# Nanobody mutations against a DUF6883 domain-containing protein

Target, a DUF6883 domain-containing protein from Cyanophyceae: MKLSTDVIIPDAKINQYLLLYREQDDKSKFLAQGGFTQDNSEQLKQAILELIQTEEAIEDSSNQYGIFYRVEGNLKGINRNLAVVTIWLERAIDKKIQFITLKPKKEKKS

Starting nanobody, numbered sequentially along the chain: DVQLVESGGGLVQPGGSLRLSCAASGFTFSNYAMGWFRQAPGKEREFIGAINGSGSSTFYAISEKGRFTISRDNSKNTLYLQMNSLRPEDTAVYYCAKGPESFPTVEYDADYWGQGTLVTVSS

Predicted complex (target, then binder):
Amino acid sequence: MKLSTDVIIPDAKINQYLLLYREQDDKSKFLAQGGFTQDNSEQLKQAILELIQTEEAIEDSSNQYGIFYRVEGNLKGINRNLAVVTIWLERAIDKKIQFITLKPKKEKKS
Amino acid sequence: DVQLVESGGGLVQPGGSLRLSCAASGFTFSNYAMGWFRQAPGKEREFIGAINGSGSSTFYAISEKGRFTISRDNSKNTLYLQMNSLRPEDTAVYYCAKGPESFPTVEYDADYWGQGTLVTVSS
């Protein structure tokens, strides 16, 4: 099943979480490899939307707050693609789907 | 500066109980969901459970549900993990984690972590 693109991606999650440098669990250096910075944050949002249009959503877990989905695939960057896992919450209260996080997809060693 | 400091770890016999604390500073504690994780030797970090900002709602992800209880005291800026009926497989470093908002999504999007406290369950 694919998620609808009628989803909530909070601007603060993009600019103040994903693209902001952090001492621990930093995502900004990974995303910069695809050309994403705070100066072009809308392009990251659009790439995330394109990812969920293209790839299947898999239920990862559920609790009293809703259903968490994972969508894995290639995030189309400005000059290269990034292999990612995105996490989404279908909220139990209103059934709206909200972006939670993005992380690099771990690869098997070859 | 956000700081999370776990305490209360130590050596305990199987079947025993232990209460872990996490002292938080550098942010408005009640505005943020908090969670507990653990990492056993040679294993990936494992989510234990989370609590929302007000402390009104908790949930637990591990199969030992019912043995562990998460609580918080927002007047003391402290998160707690009560562990009962401990087993040798509970031996791990236990970590406190802060979420970026009051809704308890910390399993997926924790933004700050403590240094951890070691719990050893052994006879």

All structures and binding outcomes here are computed predictions, untested by experiment.

## The CDR3 loop

What is the predicted effect of the binder's CDR3 mutations S102D and T105S on binding?

Result: Positive. Serine at 105 lacks threonine's methyl group but still rests against target F68 and I100, while position 102 makes no lasting contact before or after. Binder F103 trades target Y65 for I100, suggesting that the loop settles differently. Neither mutation can be credited alone. This design becomes the reference, the best so far, on which the next is built.

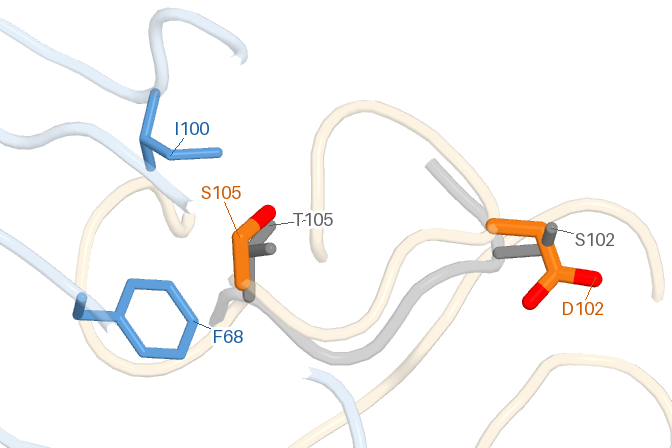
T105S and S102D with target F68 and I100, showing old side chains in gray, new ones in orange and target residues in blue. Dashes in these pictures mark polar contacts in a single prediction; the text follows the consensus of the predictions, so the two can differ.

Do E107R and D111N in CDR3 predict a better, worse or equivalent binder?

Result: A worse predicted binder. Binder D111 forms a salt bridge with target R22, whereas neutral N111 only grazes target Y17, R22 and Q24. Position 107 goes from no stable contact to brushing target S61. These contacts do not establish which mutation is responsible, and the reference stays.

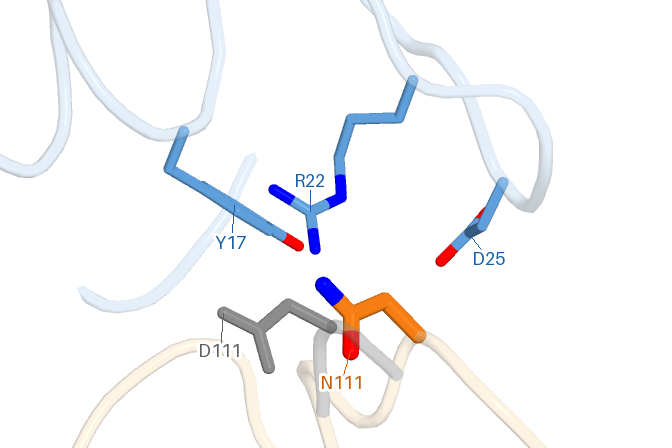
D111N beside target Y17, R22 and D25.

Would one expect S56G in CDR2, with F103M and D111N in CDR3, to weaken binding relative to the reference?

Result: No, better binding is expected. Binder F103 lies against target L89, Q98 and I100; flexible M103 keeps only Q98. N111 gives up the salt bridge but sits against target Y17 and R22, and position 56 remains without steady contact.

Elsewhere, binder P100 gains contact with target Y17, and P104 with target L89. Binder S57 settles against target Y65 while losing its hydrogen bond to Q64. The new packing may outweigh the losses, and the R22 salt bridge appears dispensable. All three mutations enter the reference.

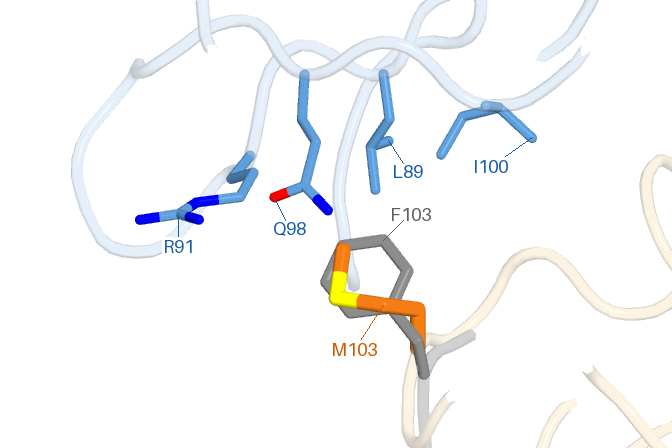
F103M among target L89, R91, Q98 and I100.

## CDR2 and the surface around target K13 and Y17

How do S57I and F59S in CDR2, with D109Q in CDR3, affect predicted binding?

Result: Very negatively. In the reference, binder S57 hydrogen-bonds to target Y65, F59 covers target N63 and Y65, and D109 forms a salt bridge with target K13 while touching Y17 and I100. The mutations remove a hydroxyl, an aromatic ring and a charge from these respective sites. Any could matter, but the design cannot be placed reliably on the target, so its contacts are unknown. It is dropped.

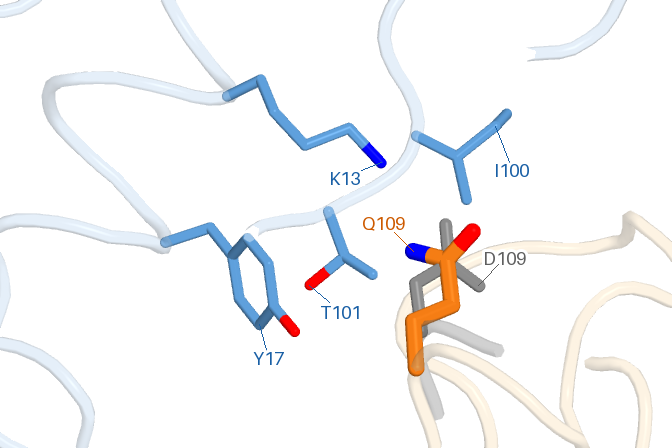
D109Q with target K13, Y17, I100 and T101.

Is a design with S105L, D109N and N111E in CDR3 modelled as better, worse or equivalent?

Result: It is modelled as a much worse binder, with no dependable bound structure. N109 keeps roughly aspartate's shape without the charge that pairs with target K13. Leucine may crowd the site against target F68 and I100 where binder S105 fits, and E111 brings a longer, acidic side chain to the position beside target Y17 and R22. Their effects cannot be separated, and none is kept.

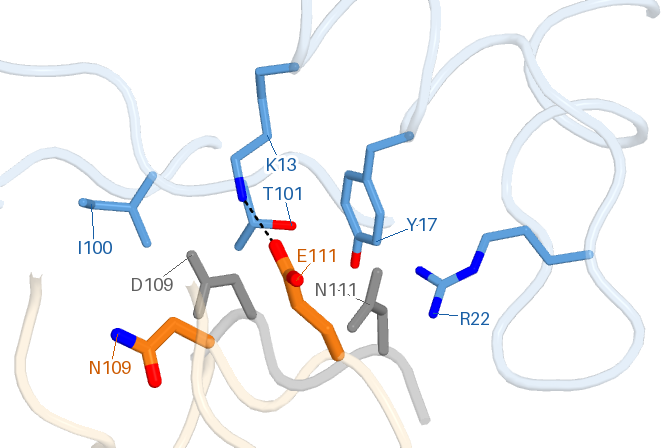
D109N and N111E with target K13, Y17, R22 and I100.

Is weaker binding expected from P100D, P104I and D109F in CDR3?

Result: Yes, far weaker binding is predicted. In the reference, binder P100 rests on target Y17 and P104 on target Y65 and L89. Replacing both prolines may loosen the loop, while phenylalanine at 109 cannot form the salt bridge to target K13. No trustworthy complex emerges to check either idea, and the reference stands.

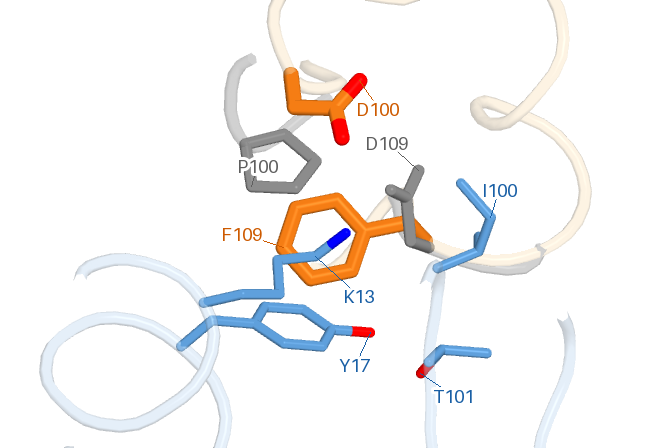
D109F and P100D laid onto the reference pose, near target K13, Y17 and I100.

What is the computed effect on binding of T58L and F59L in CDR2, with P100L in CDR3?

Result: Negative. Binder position 58 keeps its backbone hydrogen bond to target Q64 and position 59 still meets target N63, but both lose target Y65. L100 touches target K13 as well as Y17, while binder D109 loses its K13 salt bridge and Y17 contact, perhaps because leucine intrudes. Binder P104 also leaves target L89. New contacts from binder Y112 and W113 to target Q24 apparently do not compensate, and the design is set aside.

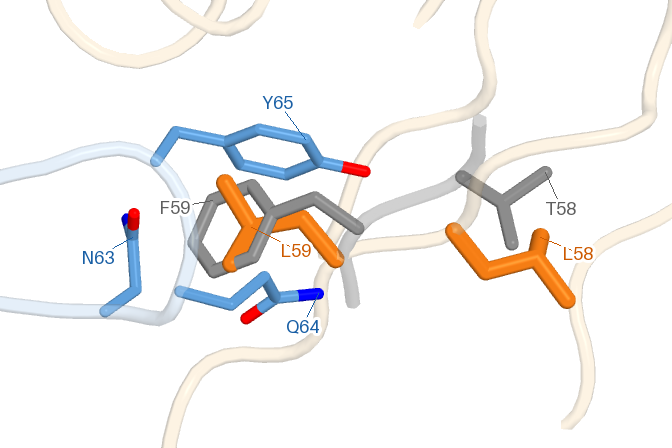
F59L and T58L beside target N63, Q64 and Y65.

Do E101R and D109G in CDR3 make a better, worse or equivalent predicted binder?

Result: A far worse predicted binder. In the reference, binder E101 and D109 both form salt bridges with target K13. Arginine reverses one charge and glycine removes the other, plausibly leaving the lysine unpartnered or even repelled. The new binding geometry is too uncertain to interpret, and the reference is unchanged.

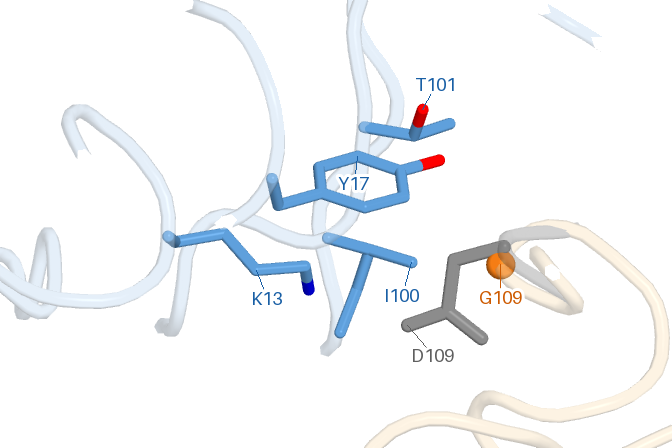
D109G overlaid on the reference pose, with target K13, Y17 and I100.

Would one expect F59Y in CDR2, with E101D and E107R in CDR3, to bind less well than the reference?

Result: No, one would expect better binding. Y59 keeps an aromatic ring against target N63 and Y65, adding a hydroxyl that may suit those polar neighbors. The shorter D101 stays acidic but only grazes target K13, so a salt bridge from this position seems optional. R107 brushes target S61, where glutamate makes no steady contact.

The contacts do not explain the gain. E107R has now appeared in both a losing and a winning design, so its own contribution is unclear. All three mutations join the reference.

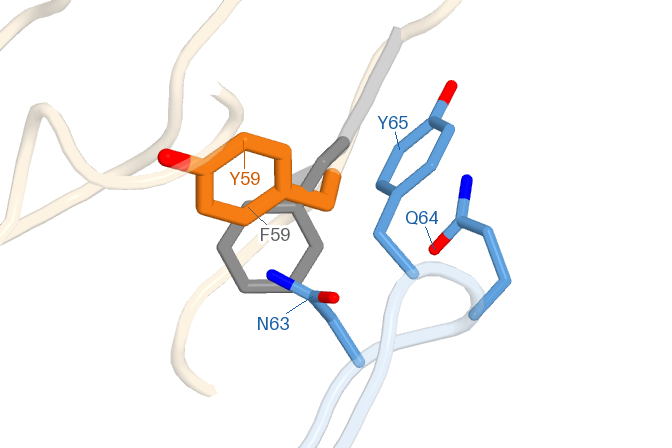
F59Y against target N63, Q64 and Y65.

## Both loops around target Y65, L89 and I100

What do T58W in CDR2, and P100E and M103L in CDR3, do to predicted binding?

Result: The effect is strongly negative. In the reference, binder T58 makes a backbone hydrogen bond with target Q64, P100 meets target Y17, and M103 meets target Q98. Glutamate may be a poor substitute for proline's compact ring against tyrosine, although tryptophan's bulk or leucine's branching could also interfere. Without a reliable bound model the cause stays open, and the mutations are discarded.

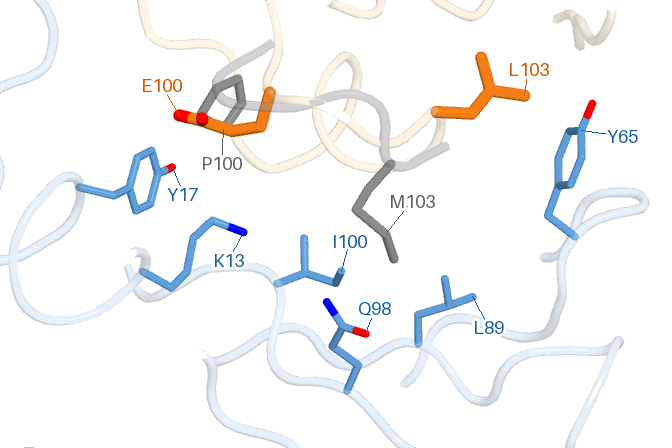
M103L and P100E laid onto the reference pose, with target Y17, L89, Q98 and I100.

Is Y59R in CDR2 with D101A in CDR3 predicted to be better, worse or equivalent?

Result: A much worse predicted binder, whose position on the target is unresolved. Arginine replaces the ring lying on target N63 and Y65 with a flexible, charged chain. Alanine removes an acid that makes only slight contact with target K13. Losing the ring is a plausible cause, but attraction between charges extends beyond direct contact, so binder D101 may matter too. The reference holds.

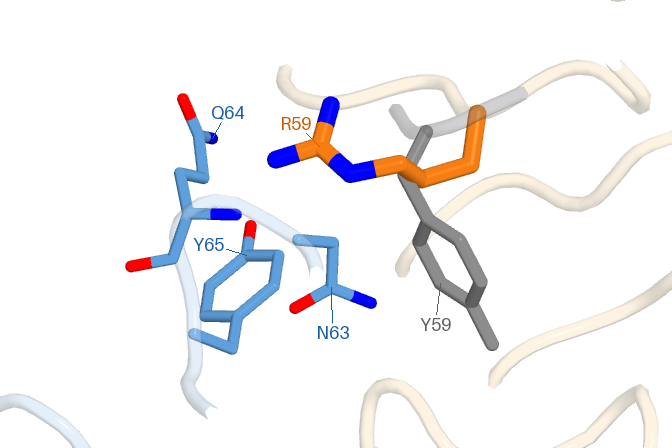
Y59R near target N63, Q64 and Y65.

Are P104E and D109M in CDR3 expected to reduce binding?

Result: Yes, much weaker binding is predicted. E104 puts a charge where proline fits against target Y65 and L89, a largely nonpolar surface. M109 does the opposite, placing a nonpolar chain where aspartate pairs with target K13. Both look chemically mismatched, though no convincing complex is available to confirm it. Neither is retained.

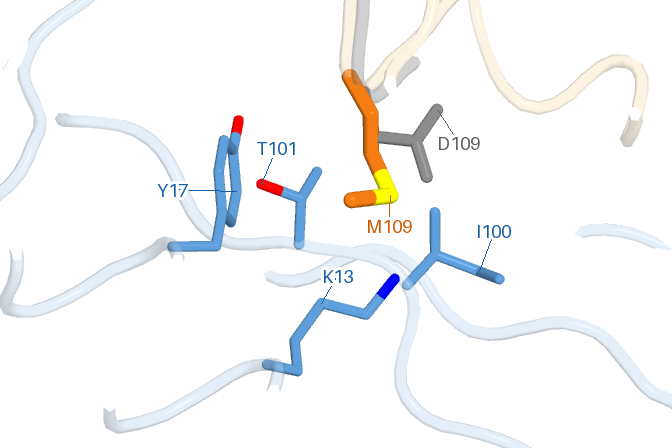
D109M with target K13, Y17, I100 and T101.

What is the modelled effect on binding of S57P and Y59F in CDR2, with D109F in CDR3?

Result: Strongly negative, with no well-defined binding mode. Proline lacks the hydrogen-bond donors of binder S57, which bonds to target Y65, and F109 cannot pair with target K13 as aspartate does. Y59F restores a ring that earlier references accommodate, so suspicion falls mainly on the other two mutations. The reference remains.

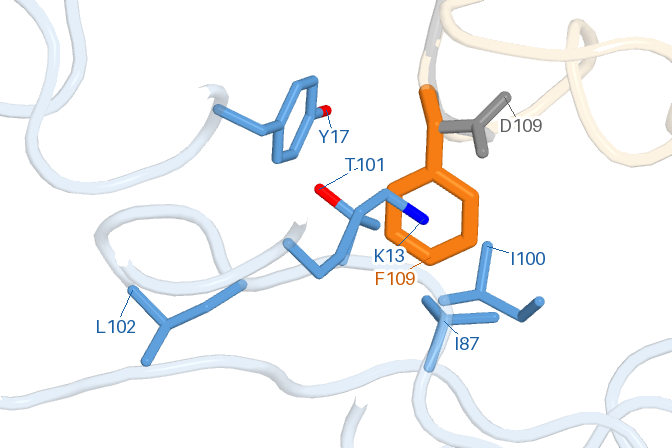
D109F superimposed on the reference pose, among target K13, Y17, I87 and I100.

Do P104L and R107Q in CDR3 predict a better, worse or equivalent binder?

Result: A worse predicted binder. L104 keeps proline's contact with target Y65 but exchanges L89 for I100. Q107 hydrogen-bonds to target S61, which arginine only skims. The whole nanobody shifts: its V2 and G26 reach target Q24, and its K98 forms a salt bridge with target D25.

Meanwhile, binder S57 loses its hold on target Y65, and S105 leaves target F68. The new contacts seem to be worth less than the arrangement they displace, and the design is not kept.

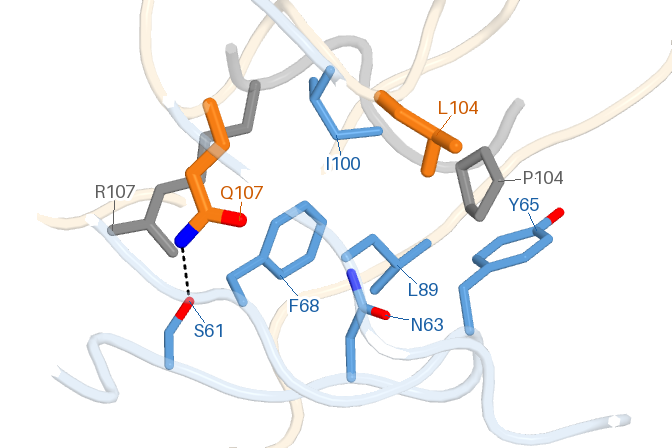
P104L and R107Q with target S61, Y65, F68, L89 and I100.

## The end of CDR3 and its target neighbors

Would one expect D109F and N111D in CDR3 to bind less well than the reference?

Result: Yes, far weaker binding is expected, and no credible placement is found. N111D returns the position beside target R22 to the aspartate of the starting design. That points to D109F, which swaps the partner of target K13 for a bulky, uncharged ring, as the likelier cause. Both mutations are left behind.

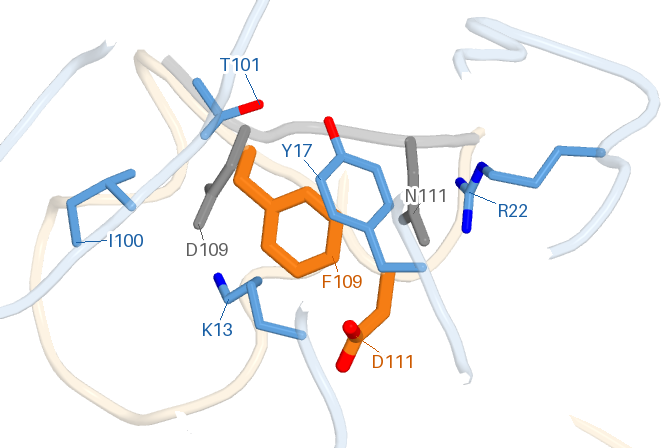
D109F and N111D with target K13, Y17, R22 and I100.

What is the predicted effect on binding of Y59L in CDR2, with D109H and A110K in CDR3?

Result: Strongly negative. Leucine removes the aromatic face from target N63 and Y65, and histidine cannot supply a negative charge to target K13. Binder A110 just reaches target D25, so lysine might pair with that acid, but the model is too uncertain to show any new contacts. The reference is retained.

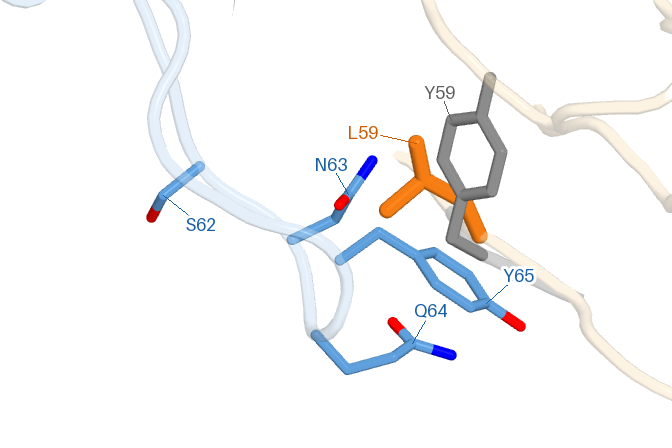
Y59L laid onto the reference pose, beside target N63, Q64 and Y65.

## The whole interface

The best design combines S56G, F59Y, E101D, S102D, F103M, T105S, E107R and D111N, and is predicted to bind far better than the starting nanobody.

Final sequence: DVQLVESGGGLVQPGGSLRLSCAASGFTFSNYAMGWFRQAPGKEREFIGAINGSGGSTYYAISEKGRFTISRDNSKNTLYLQMNSLRPEDTAVYYCAKGPDDMPSVRYDANYWGQGTLVTVSS

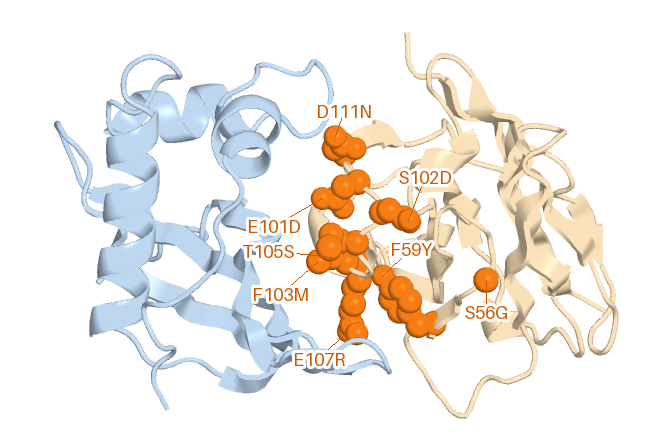
The final complex, with the target pale blue, the binder pale orange and side chains that differ from the start as orange spheres.

The predictions favor aspartate at binder 109, paired with target K13 and lying against Y17 and I100. Every design replacing it fares far worse, although each also carries other mutations.

Elsewhere in CDR3, they favor compact residues: P100 on target Y17, P104 on target Y65 and L89, and S105 on target F68 and I100. Binder Y108 hydrogen-bonds to target D60 and S61 and rests against F68 and I87, but is never varied, so its importance is inferred from contacts alone. Binder M103 meets target Q98, N111 and Y112 meet target R22, and framework W113 makes a backbone hydrogen bond with target Q24.

In CDR2, they favor a close fit to target N63, Q64 and Y65, using a small polar serine at 57, a backbone hydrogen bond at 58 and an aromatic ring at 59.

The predictions argue against removing the charge at binder 109, replacing the CDR3 prolines, losing the ring at 59, or gaining contacts around target Q24 and D25 at the expense of those with Y65.